# Designing a minibinder around a loop phenylalanine

A phenylalanine in a loop sits at the centre of this site on the target, a resolvase/invertase-type recombinase catalytic domain-containing protein from Streptomyces. Facing it is a helical minibinder of 79 residues.

Target sequence: MKQISIARVAAADRRVRVGRYTLVDPGGDPADRLAETHTLVRRHGWQAPITTFDSTGMTDPAIRPQIARLYGAICRKEIDGIVAVSRIDISAFHSVYGDTLAAIRSRGGFLALVRSETTL

Starting binder: SRSLKEVLYILERLLSLLKKAIKRRDVRRGRELVKEIKKYLKELKGIKSDEKELIRKAAKYTEYMIREYEKMKAEVEAS

The two are predicted to dock like this:
């Protein structure tokens, strides 16, 4: 059950930059969950040049356009990681969440959650 | 009846196998998996638990995967 929520600090000579992200159902309002991600960003003194969300509902993370945008931003070194509220913004299933975490890490990024991995 | 954790564990394994069957375009294997997945999806929706959002999100992902299978099946049968 213990998932690694890796907050890997970027090089010490600059501030960490992140994309704030949430998942909502079609027609859903992302505002409250996105606001929650901001609290973590402010607590750590990070920069958040990208704030976005997917409104696809619970699809495979691999096909979500805004999470793909964040992957690209990591690859281009525009951000160092992704901040979401909880694992449910990624997946209800541990294996799908783990695959997503691995995808982020393979690109040199980190995923940070506002809530623990056991909290939704 | 099974606990929420047990049902989620079973669904997780079946959905992983279904994803592989979709990728291989294996209509027969996918059909067998979807039959089993629908059984556990019904069980999931019947569980009384405080974890209502987890149940809802898990059911939504399961339904999405079934739809992805049906799309693949239709493509194979049309070709």
């Amino acid at each position: 059950m213990k998932q690694i929520s890796i907050a890997r600090v970027a090089a010490a000579d600059r501030r960490v930059r992140v994309g704030r992200y949430t998942l909502v159902d079609p027609g859903g309002d992302p505002a409250d969950r996105l606001a929650e991600t901001h609290t973590l960003v402010r607590r750590h003194g990070w920069q958040a040049p990208i704030t976005t969300f997917d409104s696809t509902g619970m699809t495979d993370p691999a096909i979500r356009p805004q999470i793909a945008r964040l992957y690209g931003a990591i690859c281009r070194k525009e951000i160092d990681g992704i901040v979401a509220v909880s694992r449910i913004d990624i997946s209800a299933f541990h294996s799908v969440y783990g695959d997503t975490l691995a995808a982020i890490r393979s690109r040199g990024g980190f995923l940070a959650l506002v809530r623990s991995e056991t909290t939704l | 009846s099974r606990s929420l954790k047990e049902v989620l564990y079973i669904l997780e394994r079946l959905l992983s196998l279904l994803k592989k069957a979709i990728k291989r375009r294996d209509v027969r294997r996918g059909r067998e998996l979807v039959k089993e997945i629908k059984k556990y999806l019904k069980e999931l929706k019947g569980i009384k638990s405080d974890e209502k959002e987890l149940i809802r999100k898990a059911a939504k992902y399961t339904e999405y995967m079934i739809r992805e299978y049906e799309k693949m099946k239709a493509e194979v049968e049309a070709s």

The phenylalanine is Phe93. Around it gather the binder's Leu8, Leu11, Glu12 and Leu15 from helix 1, and Ala58 and Tyr61 from helix 3. Each variant makes one replacement in the current lead, the best design so far, and is ranked against it. All structures and binding effects here are computed, not measured, and may be mistaken.

## 1. E12M

Q: What is the expected effect of E12M, in helix 1, on binding?

A: It is expected to diminish binding greatly. The binder's Glu12 rests against target Phe93 and Ser95, and hydrogen-bonds to the Ser95 side chain and the backbone of His94 and Ser95. With methionine, no reliable bound arrangement emerges, plausibly because its nonpolar side chain cannot replace those bonds. The starting design remains the current lead.

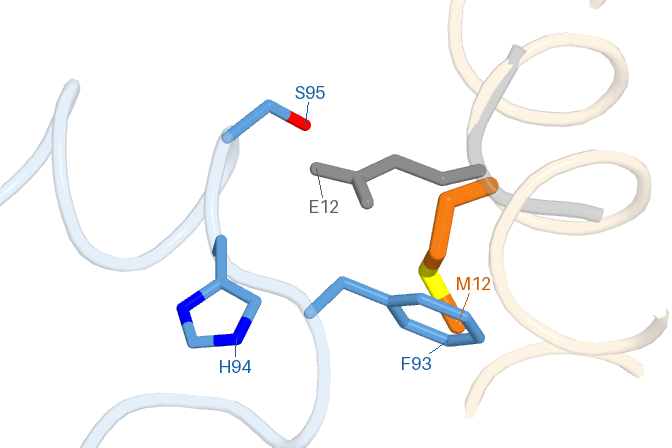
E12M, laid onto the earlier design's pose, is shown with the old side chain in gray, the new one in orange and target Phe93, His94 and Ser95 in blue. Each close-up shows one of several predicted models, with close polar atoms joined by dashes; some don't hold up in repeat predictions, and the text doesn't count them.

## 2. Y64W

Q: Is the Y64W variant predicted to bind better or worse than the current lead?

A: Better. In helix 3, tryptophan lies against target Thr59, Asp60 and Ile63, as tyrosine does, and the binder's Tyr61 gains a hydrogen bond to target Asp60. The larger ring may cover this loop more fully. Y64W is carried forward.

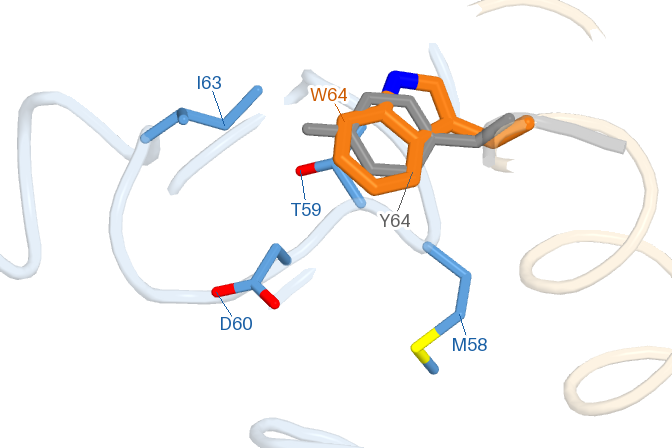
Y64W is shown beside target Met58, Thr59, Asp60 and Ile63.

## 3. K57A

Q: Which better describes the K57A variant, a stronger binder than the current lead or a weaker one?

A: A stronger one, as modelled. Lys57 in helix 3 forms a salt bridge with target Asp25 and touches Met58 and Ile88. Alanine keeps only Ile88, and the binder's Tyr61 loses its new hydrogen bond. These losses do not explain the gain, though a short side chain may fit more easily here. K57A joins Y64W in the current lead.

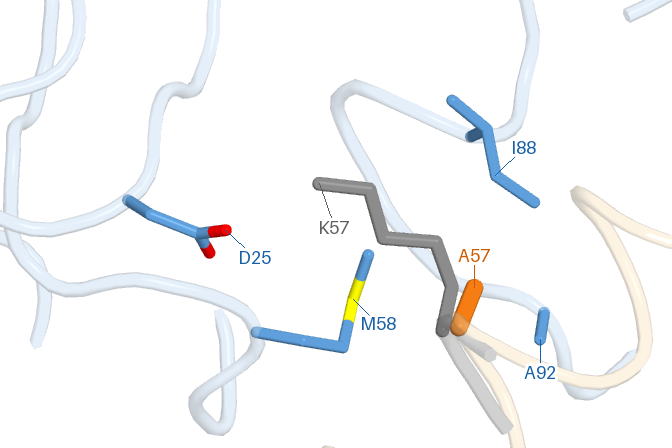
K57A is shown with target Asp25, Met58, Ile88 and Ala92.

## 4. W64F

Q: Is binding preserved, improved or reduced following W64F?

A: It is predicted to be roughly preserved. Phenylalanine meets the same target residues as tryptophan, Thr59, Asp60 and Ile63, while the binder's Glu53 gains a salt bridge to target Arg115. A single nonpolar ring seems enough for this patch. The current lead keeps Trp64.

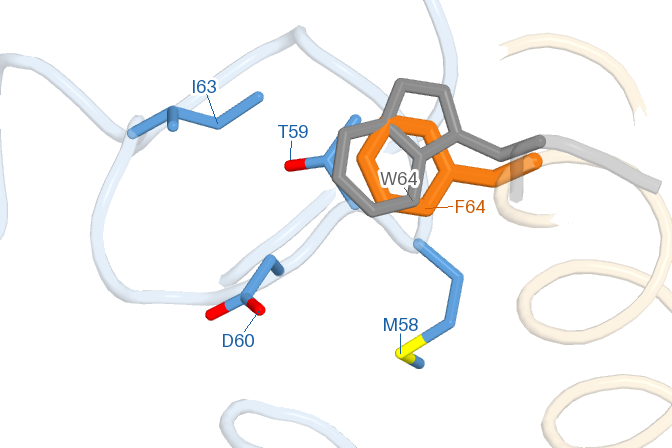
W64F appears next to target Met58, Thr59, Asp60 and Ile63.

## 5. A57Y

Q: What is A57Y expected to do to binding?

A: Diminish it. Tyrosine keeps alanine's contact with target Ile88 and also reaches Met58. The added contact brings no benefit, perhaps because a bulky ring stops helix 3 from settling comfortably against the target. Ala57 stays.

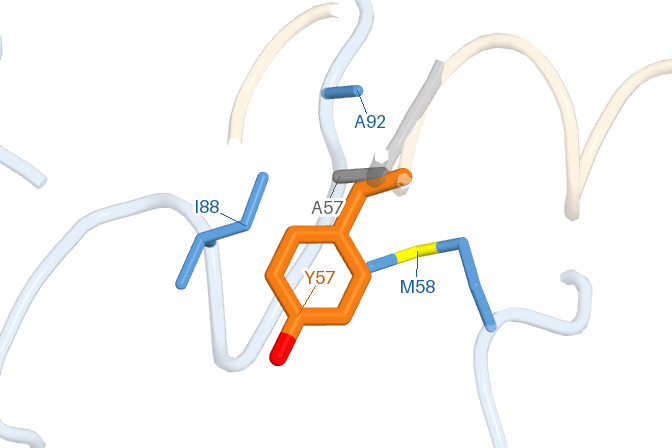
A57Y is drawn with target Met58, Ile88 and Ala92.

## 6. E12T

Q: Suppose you are deciding whether to order the E12T variant. Should it bind better or worse than the current lead?

A: Far worse; predicted binding drops sharply. Threonine only grazes target Phe93 and Ser95 and makes none of glutamate's hydrogen bonds to His94 and Ser95. Polarity alone appears insufficient, since this short, branched side chain probably cannot place its hydroxyl where those bonds form. Glu12 stays.

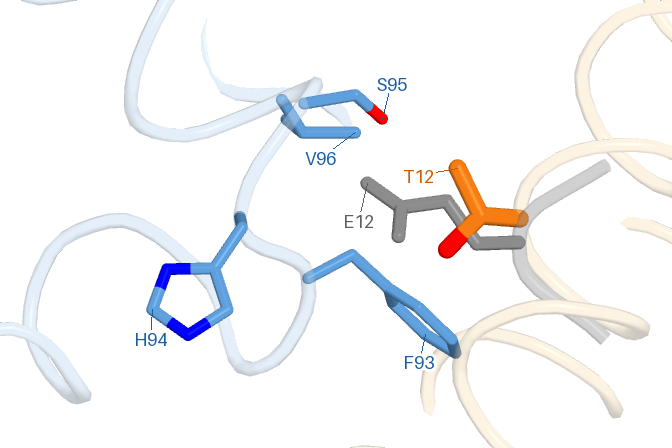
E12T is shown facing target Phe93, His94, Ser95 and Val96.

## 7. Y61W

Q: Does Y61W make a stronger binder or a weaker one?

A: A much weaker one, by prediction. Tyr61 in helix 3 spans two stretches of the target, touching Met58, Thr59 and Asp60 in one and Phe93 and Val96 in the other. Tryptophan keeps all these and adds target Pro61. Elsewhere, binder Leu4 reaches target Leu120, and binder Glu53 pairs with target Arg115. The contacts do not account for the loss, but the wider ring may fit awkwardly. Tyr61 is retained.

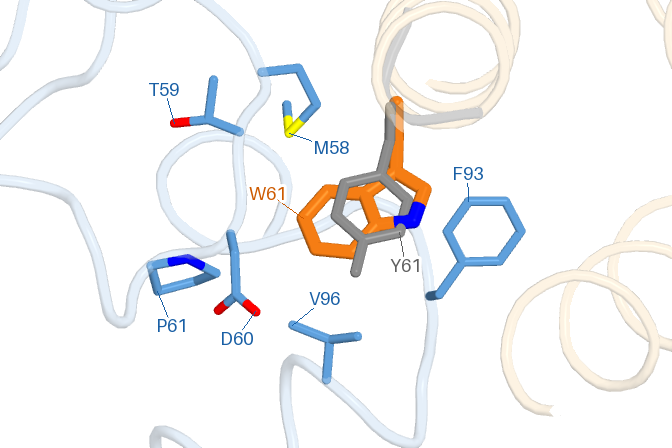
Y61W is shown among target Met58, Thr59, Asp60, Pro61, Phe93 and Val96.

## 8. A57I

Q: After A57I, is binding preserved, improved or reduced?

A: Computed binding is reduced. Isoleucine extends beyond target Ile88 to touch Met58 and Ala92, and the binder's Tyr61 regains its hydrogen bond to target Asp60. As with tyrosine at position 57, the extra bulk may cost more than its contacts return. The current lead keeps alanine.

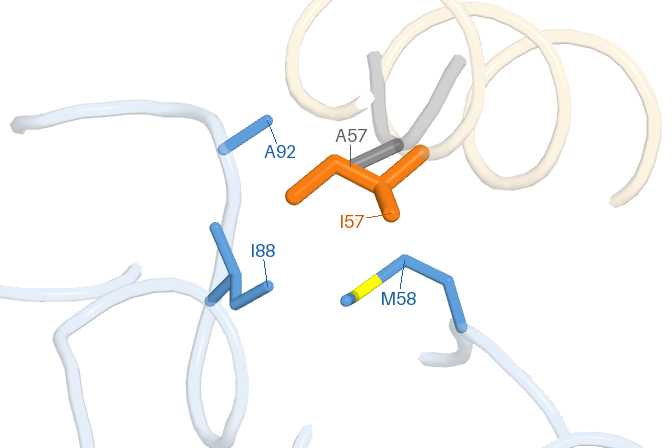
A57I appears beside target Met58, Ile88 and Ala92.

## 9. W64N

Q: In short, what effect should W64N have?

A: It is expected to diminish binding. Asparagine trades the ring's packing against target Thr59, Asp60 and Ile63 for a hydrogen bond to the backbone of Met58, probably a poor exchange for a broad aromatic face.

Helix 1 contacts change too. Binder Leu4 and Lys5 reach target Leu120, but binder Leu11 leaves target Phe93. The binder's Glu12 gains a bond to the target backbone at Val96 while losing those to the His94 backbone and Ser95 side chain. Trp64 stays.

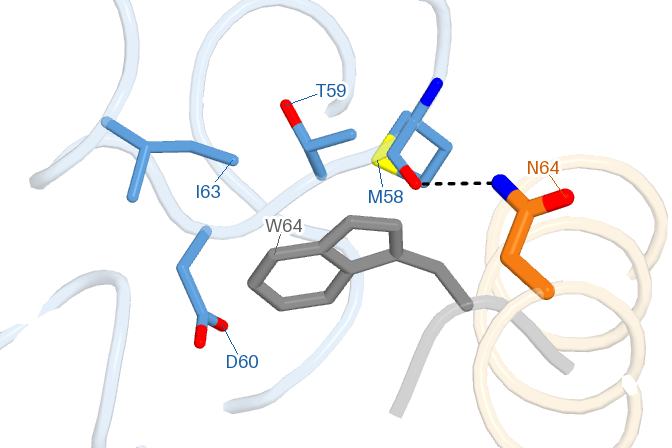
W64N is drawn with target Met58, Thr59, Asp60 and Ile63.

## 10. Y61I

Q: Would the Y61I variant bind better or worse than the current lead?

A: Far worse, according to the prediction. Isoleucine touches only target Met58, giving up Thr59, Asp60, Phe93 and Val96. It seems too short to span the site as tyrosine does, and a new salt bridge from binder Glu53 to target Arg115 does not compensate. Tyr61 remains.

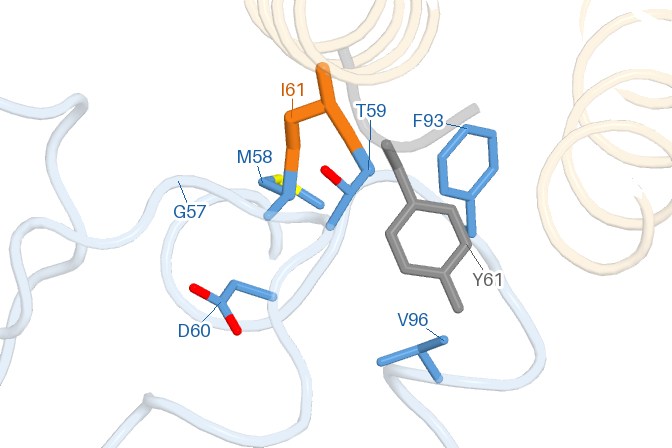
Y61I is shown with target Gly57, Met58, Thr59, Asp60, Phe93 and Val96.

## 11. Y61D

Q: Is the Y61D variant better described as a stronger binder or a weaker one?

A: It is modelled as much weaker. Tyrosine's broad contact gives way to a complex too uncertain to interpret. Aspartate removes the ring and would put a negative charge near the target's Asp60 and nonpolar Phe93 and Val96, and both changes are likely unfavorable. The current lead is unchanged.

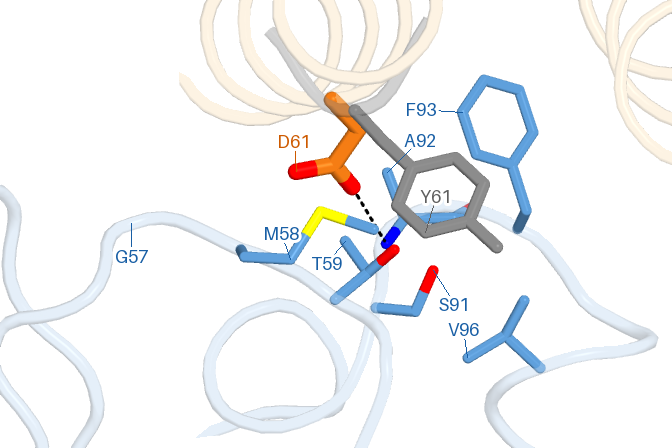
Y61D appears with nearby target residues, including Met58, Thr59, Phe93 and Val96.

## 12. E12Q

Q: Does E12Q preserve, improve or reduce binding?

A: It leaves predicted binding about the same. Glutamine reproduces glutamate's packing against target Phe93 and Ser95 and its hydrogen bonds to His94 and Ser95. This suggests that a well-placed hydrogen-bonding group matters more here than a negative charge. The replacement is not carried forward.

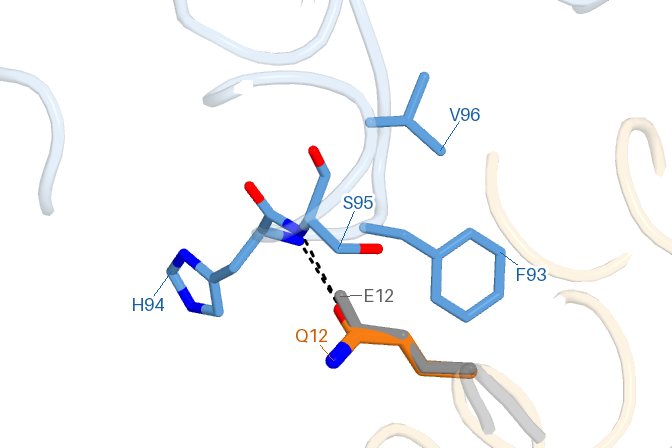
E12Q is drawn beside target Phe93, His94, Ser95 and Val96.

## 13. E12D

Q: What is the expected effect of E12D on binding?

A: It is expected to enhance binding greatly. Aspartate is one carbon shorter than glutamate, yet keeps the same packing and hydrogen bonds across target Phe93, His94 and Ser95. The binder's Ser16 now also bonds to Ser95, and its Leu4 and Lys5 meet target Leu120. Making the same bonds with a shorter, less flexible side chain may draw helix 1 closer. This variant becomes the current lead.

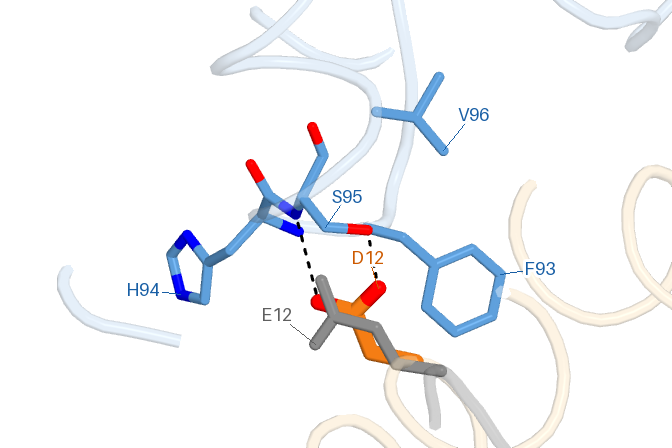
E12D is shown facing target Phe93, His94, Ser95 and Val96.

## 14. A58W

Q: If you ordered the A58W variant, should you expect better or worse binding?

A: Far worse; modelled binding falls steeply. The methyl group of the binder's Ala58, in helix 3, sits directly against target Phe93. With tryptophan there, the binder cannot be placed on the target with any certainty. The large ring probably claims space that Phe93 needs. Ala58 stays.

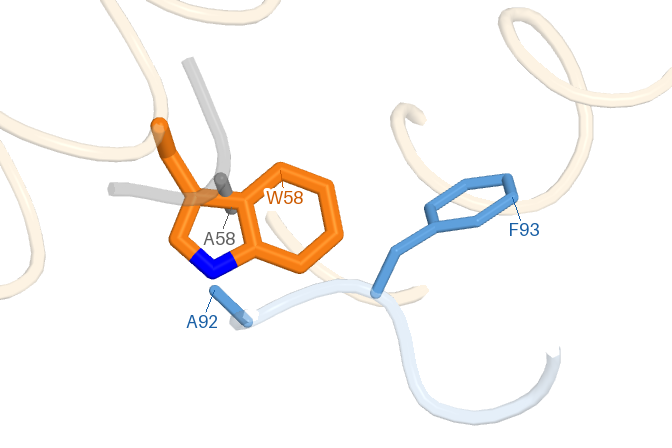
A58W is shown with target Ala92 and Phe93.

## 15. A58G

Q: Which describes the A58G variant, stronger or weaker?

A: Neither; it is predicted to bind about equally well. Glycine only brushes target Ala92 and Phe93. Binder Glu51 also loses contact with target Leu120, and binder Lys60 loses a salt bridge to target Asp25. The contacts do not show why this costs so little, but smallness may matter more at position 58 than the methyl group itself. Alanine is kept.

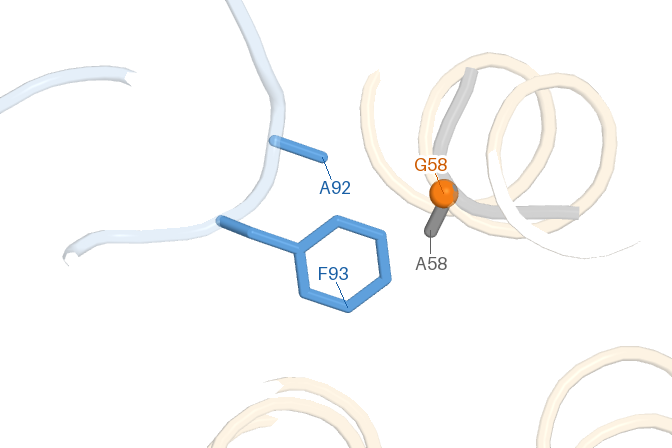
A58G appears next to target Ala92 and Phe93.

## 16. A58F

Q: Is binding preserved, improved or reduced following A58F?

A: Predicted binding is greatly reduced. Where alanine tucks against target Phe93, phenylalanine yields no dependable bound structure. Taken with tryptophan and glycine, this suggests a space that tolerates a small gap but cannot hold a ring. The current lead stands.

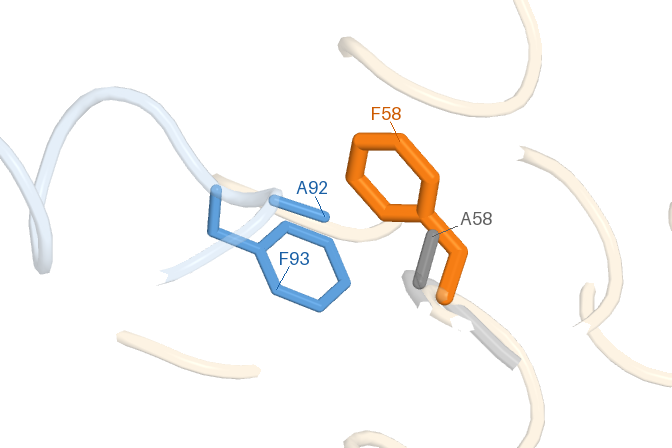
A58F is drawn beside target Ala92 and Phe93.

## 17. A57V

Q: How is A57V expected to affect binding?

A: It is expected to weaken it. Valine touches target Met58 as well as Ile88, but the binder's Leu4, Lys5 and Glu51 all lose contact with target Leu120. Even modest bulk here may shift the binder, and valine also suits a helix less well than alanine. Ala57 remains.

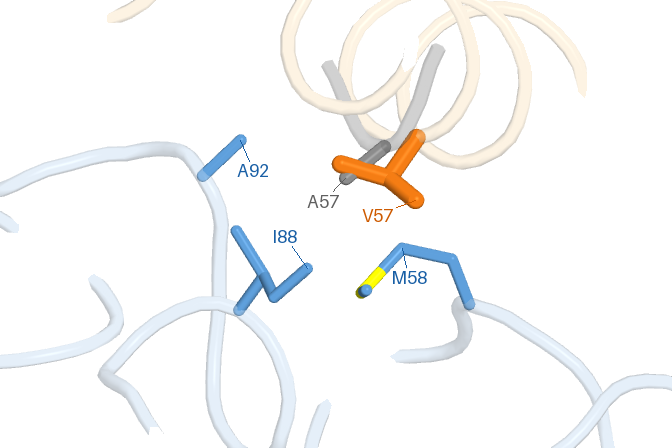
A57V is shown with target Met58, Ile88 and Ala92.

## 18. L11M

Q: Does the L11M variant bind better or worse than the current lead?

A: Neither; computed binding is about the same. Methionine in helix 1 leans on target Phe93 just as leucine does, so either of these similarly sized nonpolar side chains seems to serve. The current lead keeps Leu11.

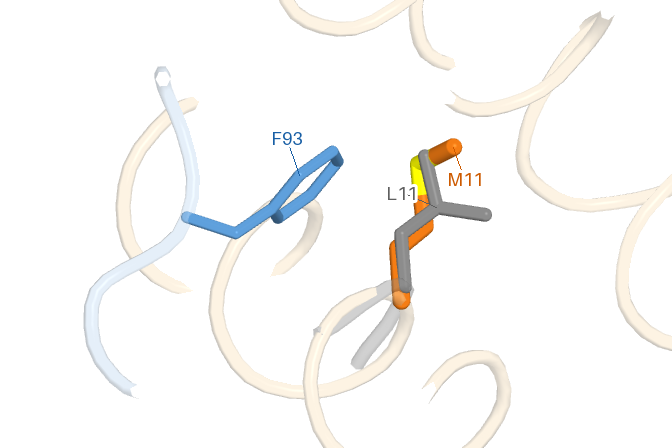
L11M appears beside target Phe93.

## What this target wants from a binder

The best design overall carries E12D, K57A and Y64W. It is predicted to bind far better than the start, and its interface is modelled with confidence.

Final binder: SRSLKEVLYILDRLLSLLKKAIKRRDVRRGRELVKEIKKYLKELKGIKSDEKELIRAAAKYTEWMIREYEKMKAEVEAS

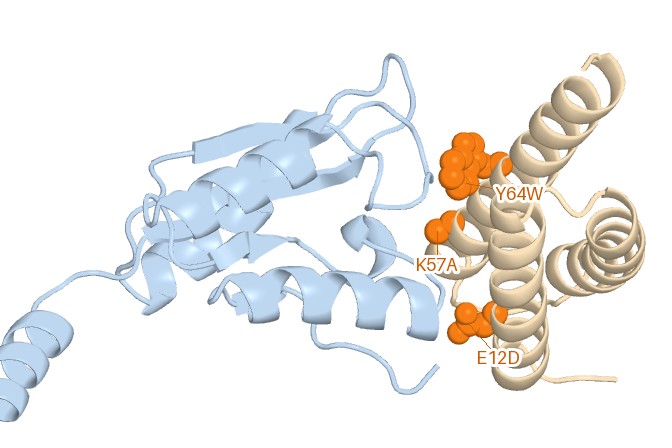
The whole final complex is shown with the target in pale blue, the binder in pale orange and the side chains that differ from the start as orange spheres.

The predictions favor a nonpolar cradle for target Phe93, built from the binder's Leu8, Leu11, Leu15, Ala58 and Tyr61. Position 11 also accepts methionine. Position 58 should stay tiny, as alanine or glycine, and position 61 strongly prefers tyrosine to tryptophan, isoleucine or aspartate. Around the cradle, binder Lys19, Glu53 and Lys60 form modelled salt bridges with target Asp60, Arg115 and Asp25, respectively, though no variant replaces them to test their worth.

At binder position 12, the predictions favor a side chain that hydrogen-bonds to target His94 and Ser95: aspartate first, then glutamate or glutamine. Position 64 does best with tryptophan or phenylalanine over target Thr59, Asp60 and Ile63, and position 57 with alanine beside target Ile88. They argue against methionine or threonine at 12, rings at 58, losing the ring at 64, and larger side chains at 57, even when those touch more of the target.